# A minibinder against an Acidobacteriota Pvc16 N-terminal domain-containing protein

The surface that the binder covered on this target, a Pvc16 N-terminal domain-containing protein from Acidobacteriota, consisted of an exposed β-strand edge, the loop following it and the face of a neighbouring helix. The 67-residue minibinder laid its third strand along that edge, backbone to backbone, with side chains reaching across to the helix. All structures and binding outcomes described here came from computation, and none from experiment.

Target sequence: MSQTAAIAGVTLTLKTLLETSYRARGGENRHLADVLVTTMPVDRARGVHHRCQLNLALATVVDNTSMRNAVGLGSRGGGVGSGATQALDLLYLLTAYGQEDDDVGAQHVLGAALRTLHEQPVLPAIVLADVFPHSGASGTLDQVRVTQAPLTREQIVAWWLAFHTPYRLSAAVQVTGVSLG

Starting binder sequence: SEDDNYEVEVKELYEEDGVWIMVLAGFDKEGKFYAYLMLSSDEEIDEDEAIKRAKRLARKFHERQNN

Predicted complex (target, then binder):
């Protein structure tokens, strides 16, 4: 279990956050009572599913190490650690489906997902630990943030064209604060 | 003291390439999802023992955030 799991860890944490939120909201909104959260490529996400569903697809990983280093605070005049940390921005496409393809159901599913991420823009800490026999190696990502991606409607549509999949109501979110050391 | 106020939910338990992996979601005393934990072991993981360790890790992590 290595730091190479950070991207997958972020995806799985988002999945768990959304699942937990849907369970909490399901008692008050029938469209949210039974939502399947998937992490499939856009063109395979729906398959044979007819439940309410939210698909979380990692669409792009952007290396912004140079930007993070250029904006870095307080150069101390020391050479150690000068710009060595890799920084990533992750762009996810959230696609929602209603029960039996009910569009209003899909709108409830997407709205709840976006509200969940708005209410908790700092993700839960992502803790990786070796428990036996070596208790030393661990990693923690605890300042990972989620915001709506600054993409226009046209840019999102261009993604759907590249996927070769019919357009579906979706939203893009950006994850920042992912550092690989 | 003992931190039974930190709940964990087991999400997965599996073996891959000789490494046993347990994935847990950690919740604070108000029920907020505050931590995603992935525990690994080169020995088979007893679920009850892994849950105890996850709760200890959650408490240690929470104490670090409050320092």
């Amino acid at each position: 279990m290595s730091q190479t799991a950070a991207i997958a860890g972020v995806t799985l944490t988002l999945k768990t956050l959304l699942e937990t939120s849907y369970r909490a909201r399901g008692g008050e909104n029938r469209h949210l009572a039974d939502v399947l959260v998937t992490t499939m490529p856009v063109d395979r996400a729906r398959g044979v599913h007819h439940r309410c569903q939210l698909n979380l697809a990692l669409a792009t990983v952007v290396d912004n190490t140079s930007m993070r280093n250029a904006v870095g605070l307080g150069s101390r005049g020391g050479g150690v650690g000068s710009g060595a940390t890799q920084a990533l921005d992750l762009l996810y496409l959230l696609t929602a489906y209603g029960q039996e393809d009910d569009d209003v159901g899909a709108q409830h599913v997407l709205g709840a997902a976006l509200r969940t991420l708005h209410e908790q823009p700092v993700l839960p800490a992502i803790v990786l630990a070796d428990v036996f026999p070596h208790s030393g190696a661990s990693g923690t990502l605890d300042q990972v943030r989620v915001t709506q991606a600054p993409l226009t409607r046209e840019q999102i549509v261009a993604w759907w064209l590249a996927f070769h999949t019919p357009y579906r109501l979706s939203a893009a979110v950006q994850v920042t604060g992912v550092s690989l050391g | 003291s003992e931190d039974d106020n930190y709940e964990v939910e087991v999400k997965e338990l599996y073996e891959e390439d000789g490494v046993w992996i347990m994935v847990l979601a950690g919740f604070d005393k108000e029920g907020k999802f505050y931590a995603y934990l992935m525990l690994s072991s080169d020995e088979e993981i007893d679920e009850d023992e892994a849950i105890k360790r996850a709760k200890r890790l959650a408490r240690k992590f929470h104490e670090r955030q409050n320092n």

Each variant was built on the best design so far, called the baseline, and compared with it. All swaps were in the binder.

1. In p.Lys11Ser/p.Phe33Lys/p.Phe61Trp, three interface residues changed. Lys11 had formed a salt bridge with target Glu19, close to the like charge of Arg23. Phe33 had rested against target Thr13, Thr16, Leu17 and Pro124, its backbone hydrogen-bonded to Gln120, and Phe61 against target Ala125, Thr140 and Asp142. Relative to the baseline, the swaps made a poorer predicted binder, with no reliable placement on the target. Putting a charge in the largely nonpolar site of Phe33 was a plausible cause, though the effects could not be separated.

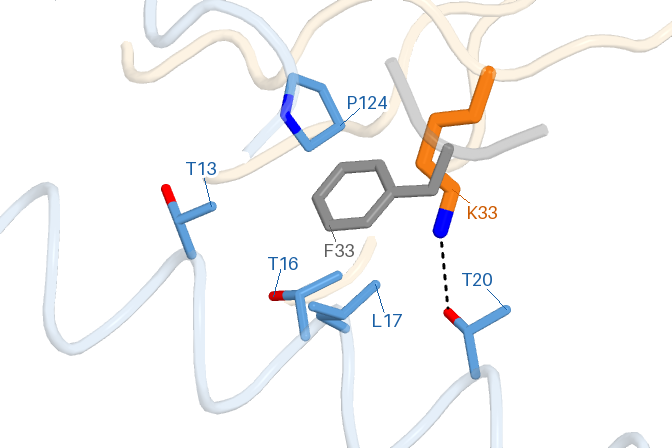
The p.Phe33Lys swap beside target Thr13, Thr16, Leu17, Thr20 and Pro124, with the old side chain gray, the new one orange and target residues blue. Throughout, dashed lines are the polar contacts of just the one model drawn; the description keeps to bonds found in a majority of the models.

2. The swap p.Met38Phe fell in the pairing strand, where methionine had made backbone hydrogen bonds with target Val127 and Ala129 and leaned on Leu128. Carrying it, the binder was predicted to bind worse than the baseline. No trustworthy complex emerged, but a rigid ring may not have fitted where a flexible chain could.

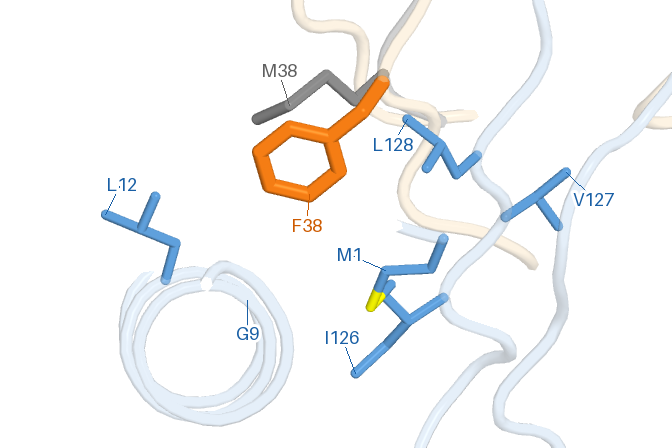
The p.Met38Phe swap among target Met1, Gly9, Leu12, Ile126, Val127 and Leu128.

3. With p.Phe61Glu, an acid replaced the ring on the binder's helix that had touched target Ala125, Thr140 and Asp142. The variant was computed to bind about as strongly as the baseline, and was not kept. Glu61 lay against target Ala125 and Val127, and binder Arg64 reached target Asp142. Meanwhile binder Phe27 left target Thr20, and the Phe33 backbone lost its bond to target Gln120, so gains and losses may have cancelled.

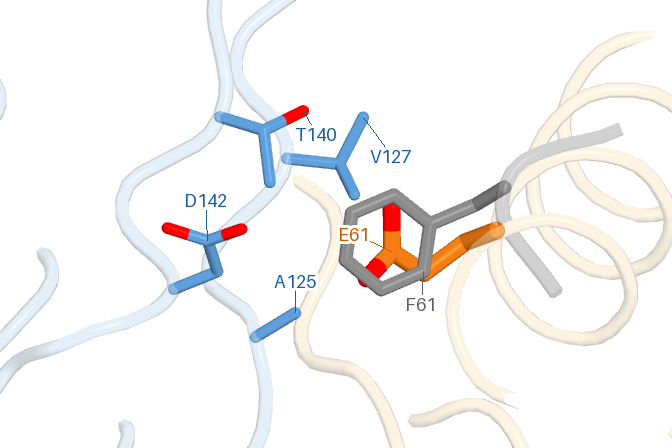
The p.Phe61Glu swap with target Ala125, Val127, Thr140 and Asp142.

4. A turn further along the helix, p.Arg64Phe replaced an arginine that had no persistent target contact in the baseline. This variant was a weaker predicted binder. Its position on the target was uncertain, and the contacts did not explain the loss.

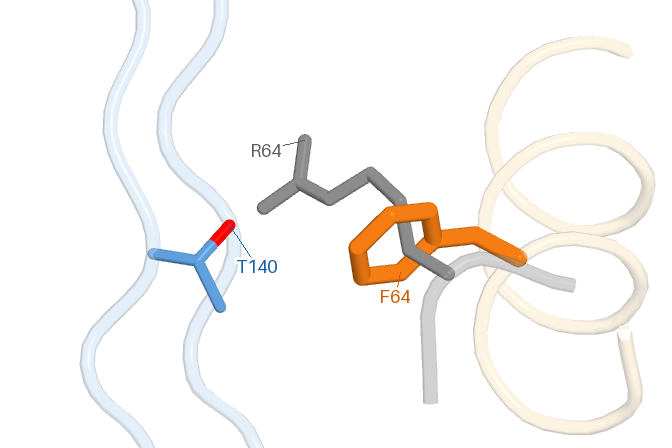
The p.Arg64Phe swap near target Thr140.

5. On the second strand, p.Phe27Asn removed a ring that had sat against target Thr20. The swap made the design a far poorer predicted binder than the baseline, without a dependable binding mode. Since the Thr20 contact had vanished in variant 3 at no net cost, the ring perhaps mattered more for supporting the binder's own sheet, a job poorly suited to a small polar amide.

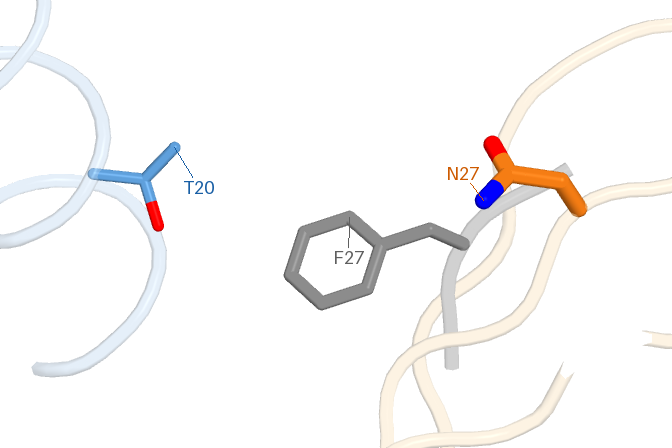
The p.Phe27Asn swap next to target Thr20.

6. Next came p.Glu9His/p.Tyr34Thr/p.Ala35Gly. Glu9 had formed a salt bridge with target Arg23, Tyr34 had paired its backbone with target Ala125, and Ala35 had only grazed target Pro124 and Ala125. With these swaps, the binder was expected to bind worse than the baseline and could not be placed with confidence. Glycine may have loosened the start of the pairing strand, but no single swap could be blamed.

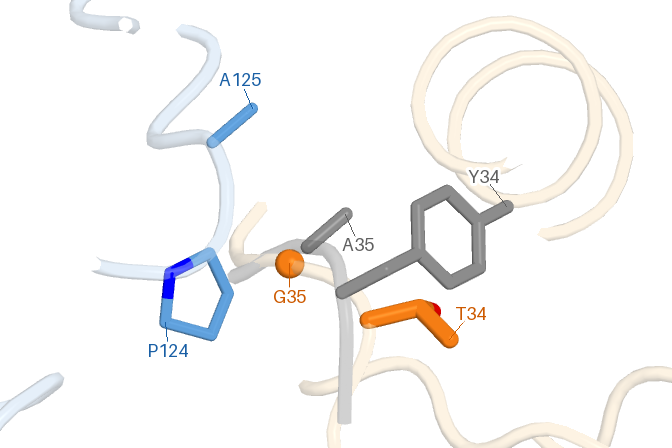
The p.Tyr34Thr/p.Ala35Gly swaps beside target Pro124 and Ala125.

7. The swap p.Ser40Asn altered a residue that had made backbone hydrogen bonds with target Ala129 and Val131 and a further hydrogen bond to Asp130. Predicted binding was about as strong as the baseline's, and serine stayed. Asparagine kept the backbone pairing but lost the bond to Asp130, which suggested that this bond contributed little.

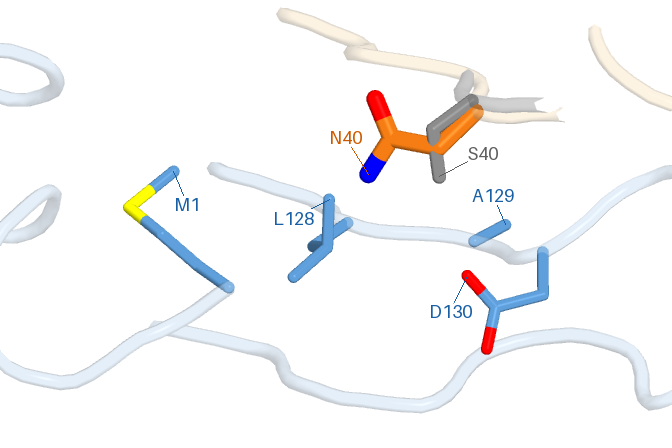
The p.Ser40Asn swap with target Met1, Leu128, Ala129 and Asp130.

8. In p.Leu39Asp, a carboxylate replaced the leucine that had rested on target Val131. The variant was a weaker binder than the baseline in the prediction, which gave no convincing complex. Aspartate is a poor strand former and a poor partner for valine, so both pairing and packing probably suffered.

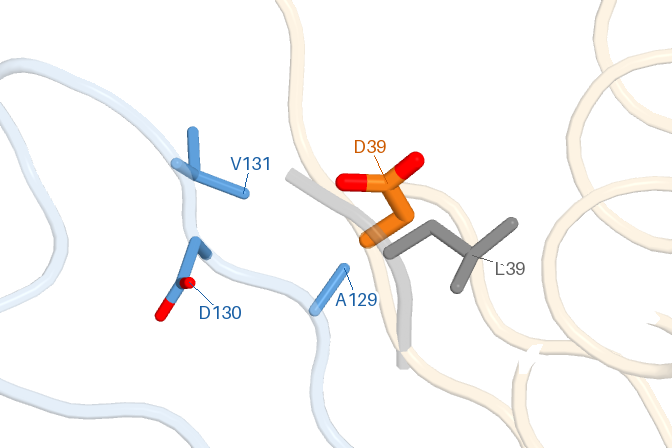
The p.Leu39Asp swap alongside target Ala129, Asp130 and Val131.

9. The swap p.Glu9Leu removed the first-strand acid that had paired with target Arg23. Relative to the baseline, it made a roughly equivalent predicted binder and was not carried forward. Leu9 found no lasting partner on the target. The salt bridge was apparently dispensable, as exposed ion pairs often are.

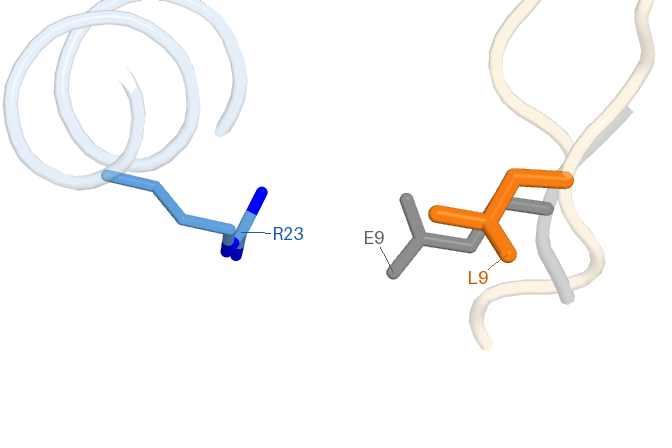
The p.Glu9Leu swap near target Arg23.

10. Back in the pairing strand, p.Tyr36Met replaced a ring that had pressed on target Leu12 and Thr13 while its backbone bonded to Ala125 and Val127. Carrying it, the binder was predicted to bind far better, and it became the baseline. Met36 kept those contacts and added target Ile126. Binder Glu12 and Val23 now met target Leu12, and binder Lys11 met target Thr16. Binder Glu9 and Lys11 no longer engaged target Arg23, and Phe27 eased off target Thr20. The slimmer, flexible side chain probably fitted between the target's helix and strand, letting the binder's sheet settle against the helix.

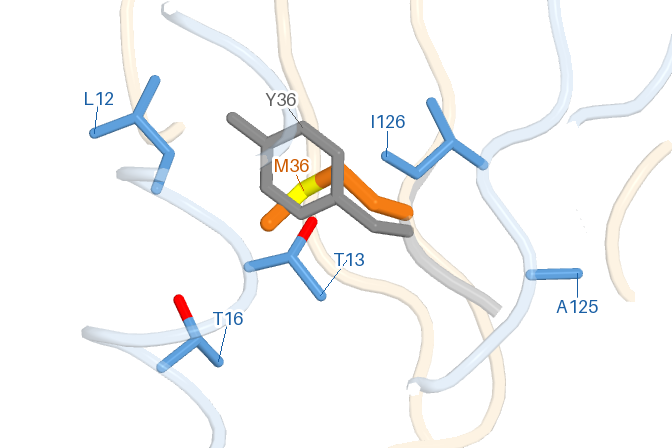
The p.Tyr36Met swap among target Leu12, Thr13, Thr16, Ala125 and Ile126.

11. The variant p.Phe33Val/p.Leu39Met/p.Asp42Tyr spanned the interface. Phe33 had covered target Thr13, Thr16, Leu17 and Pro124, Leu39 had touched target Val131, and Asp42 had made a backbone hydrogen bond with target Phe132. It was computed to bind less strongly than the baseline. Val33 touched target Leu17, Thr20 and Pro124 but no longer Thr13 or Thr16, Met39 retained target Val131, and Tyr42 merely brushed target Phe132. Among other shifts, binder Met36 lost target Leu12 and binder Glu12 gained a salt bridge with target Lys15. A looser hold at either end of the pairing strand could have accounted for the result.

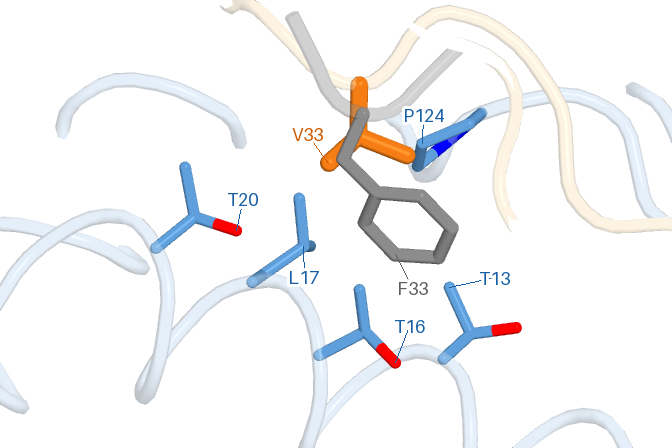
The p.Phe33Val swap with target Thr13, Thr16, Leu17, Thr20 and Pro124.

12. The swap p.Phe61Glu recurred on the Met36 background, where Phe61 had contacted target Ala125, Val127 and Thr140. The variant was a stronger predicted binder and became the baseline. Glu61 still lay on target Ala125 and Val127, while binder Arg64 gained both packing and a salt bridge with target Asp142. Removing the ring may have given the arginine access. That bridge had not appeared in variant 3, where the same swap was neutral, so the benefit seemed to depend on how the binder was seated.

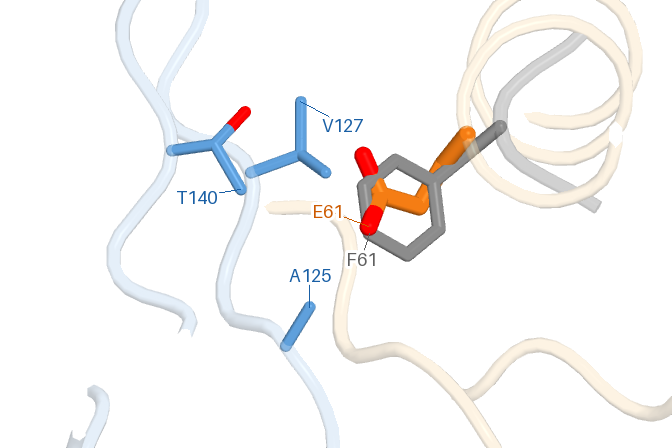
The p.Phe61Glu swap beside target Ala125, Val127 and Thr140.

13. In p.Lys11His/p.Glu12Asn/p.Asp42Gln, three charged residues were replaced. Lys11 had touched target Thr16 and paired with Glu19, Glu12 had leaned on target Leu12, and Asp42 had bonded to the backbone of target Phe132. The swaps made an about equivalent predicted binder, and the baseline stood. His11 touched and hydrogen-bonded to target Thr16, Asn12 only skimmed target Leu12, and Gln42 kept the backbone bond while reaching target Pro133. These peripheral sites appeared to accept other polar residues, although opposing effects could have been hidden.

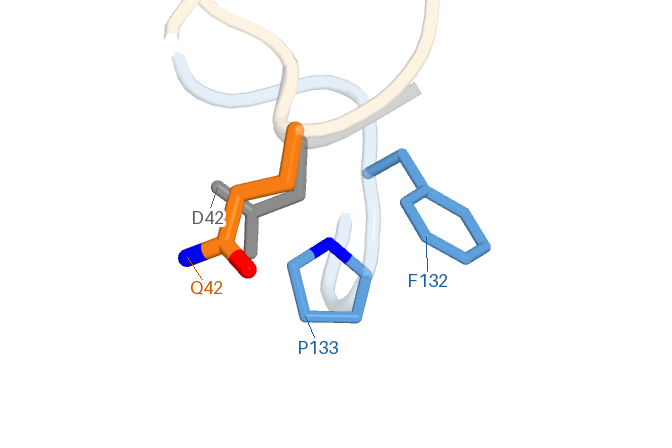
The p.Asp42Gln swap next to target Phe132 and Pro133.

14. The swaps p.Phe27Gln/p.Phe33Lys/p.Tyr34Arg exchanged a group of aromatics. Phe27 had been just within reach of target Thr20, Phe33 had covered target Thr13, Thr16, Leu17 and Pro124, and Tyr34 had paired with the backbone of target Ala125. Carrying them, the binder was predicted to bind far worse than the baseline. Neither Gln27 nor Lys33 held onto the target, and Arg34 traded the backbone pairing for a hydrogen bond to target Gln120. Binder Glu12 and Met36 also came off target Leu12. Losing the aromatic group probably unseated this end of the binder, consistent with variants 1 and 5.

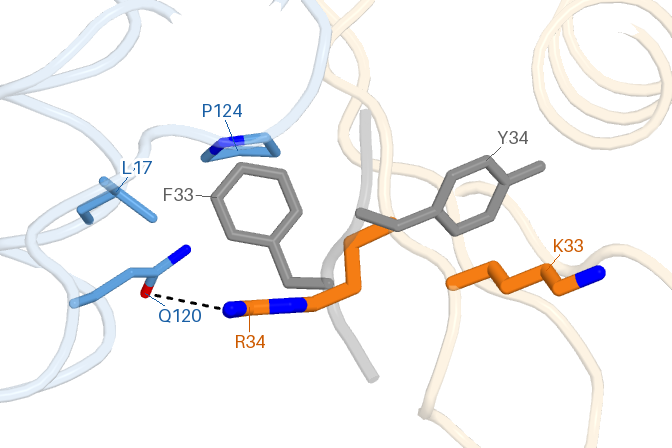
The p.Phe33Lys/p.Tyr34Arg swaps near target Leu17, Gln120 and Pro124, with the old binder laid onto the new pose.

15. Each swap in p.Val8Ala/p.Val23Ala/p.Ala50Gly made a residue smaller. Val23 had rested on target Leu12, whereas Val8 and Ala50 had no regular target contact. The variant was modelled as binding more strongly, and all three swaps entered the baseline. Ala23 scarcely reached target Leu12, and Ala8 and Gly50 stayed off the interface. Binder Met38 now met target Leu12 while leaving Ala5 and Ile126, binder Phe27 met target Thr16, and binder Leu57 met target Val127, although Tyr34 lost its backbone bond to target Ala125. Less bulk at position 23 may have let the sheet reseat, but that swap was never tested alone.

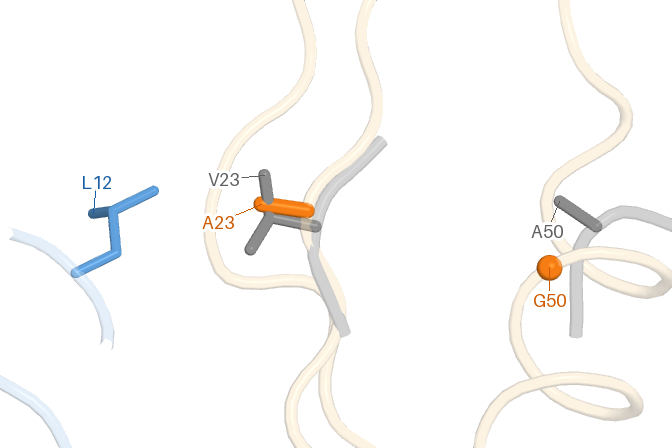
The p.Val23Ala/p.Ala50Gly swaps, shown with target Leu12.

16. The swap p.Lys11Gln removed the lysine that had lain against target Thr16 and formed a salt bridge with Glu19. The variant was predicted to be about as effective a binder as the baseline, which kept its lysine. Gln11 hydrogen-bonded to target Thr16 instead. As in variant 13, a neutral polar contact seemed able to stand in for the ion pair.

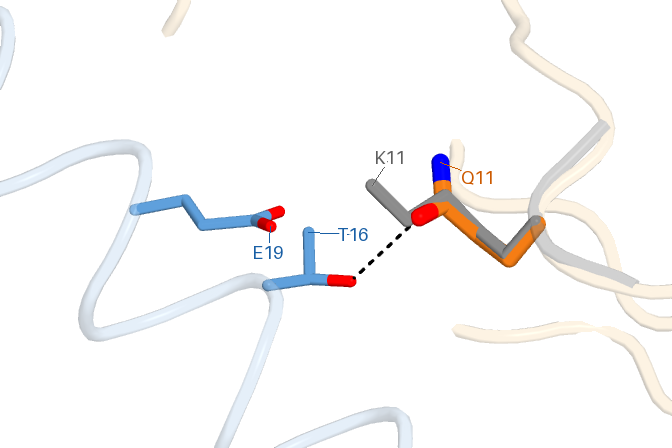
The p.Lys11Gln swap with target Thr16 and Glu19.

17. With p.Phe33Trp, a larger ring replaced the one set against target Thr13, Thr16, Leu17 and Pro124. Relative to the baseline, this made a poorer predicted binder. Trp33 touched the same target residues, but binder Phe27 lost target Thr16. The indole probably crowded its neighbour without adding useful packing of its own.

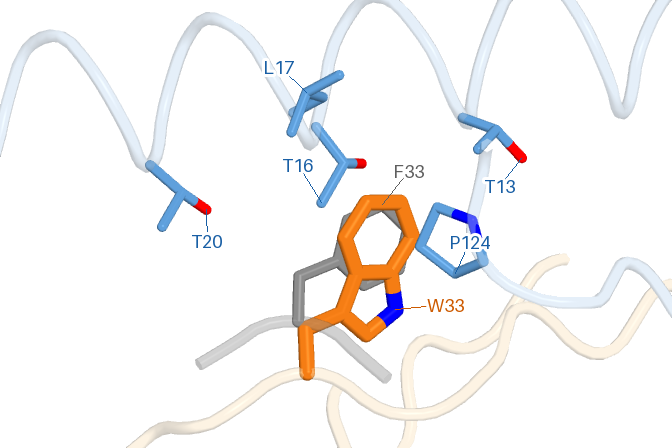
The p.Phe33Trp swap among target Thr13, Thr16, Leu17, Thr20 and Pro124.

The best design overall was variant 15, which carried p.Val8Ala/p.Val23Ala/p.Tyr36Met/p.Ala50Gly/p.Phe61Glu relative to the start. It was predicted to bind far better than the starting design, and its interface was modelled with confidence.

Final binder sequence: SEDDNYEAEVKELYEEDGVWIMALAGFDKEGKFYAMLMLSSDEEIDEDEGIKRAKRLARKEHERQNN

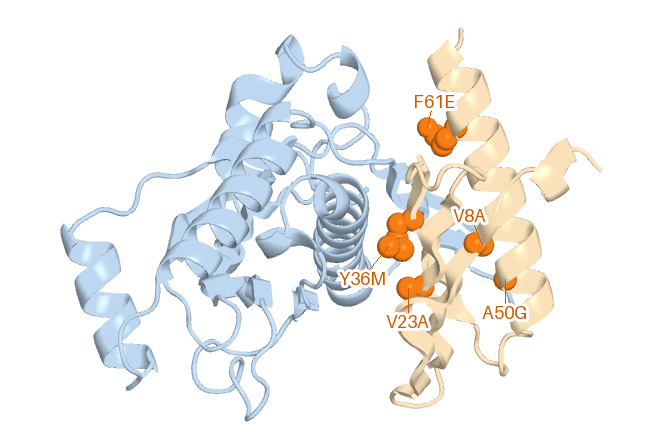
The whole final complex, with the target pale blue, the binder pale orange and the side chains that differ from the start as orange spheres.

Taken together, the predictions favored a binder strand paired with the target's edge from Ala125 to Phe132, through the backbones of binder positions 36, 38, 40 and 42. Facing the target helix, they favored flexible, nonpolar side chains: Met36 against target Leu12 and Ile126, and Met38 against target Ala8, Gly9, Leu12 and Leu128. On the strand's other face, binder Leu37 and Leu39 covered target Val127 and Val131. Phenylalanine was preferred at binder position 33, on the patch formed by target Thr13, Thr16, Leu17 and Pro124, and also at nearby position 27.

With Met36 in place, the predictions also favored glutamate at binder position 61 and, as a set, smaller residues at 8, 23 and 50. The salt bridges from positions 9 and 11 and the extra hydrogen bond from position 40 appeared negotiable. The things to avoid in the binder were aromatic rings at 36, 38 or 64, an acid at 39, a polar residue at 27 and tryptophan at 33. Small or charged residues at 33 also looked unfavorable, though they were tried only alongside other swaps.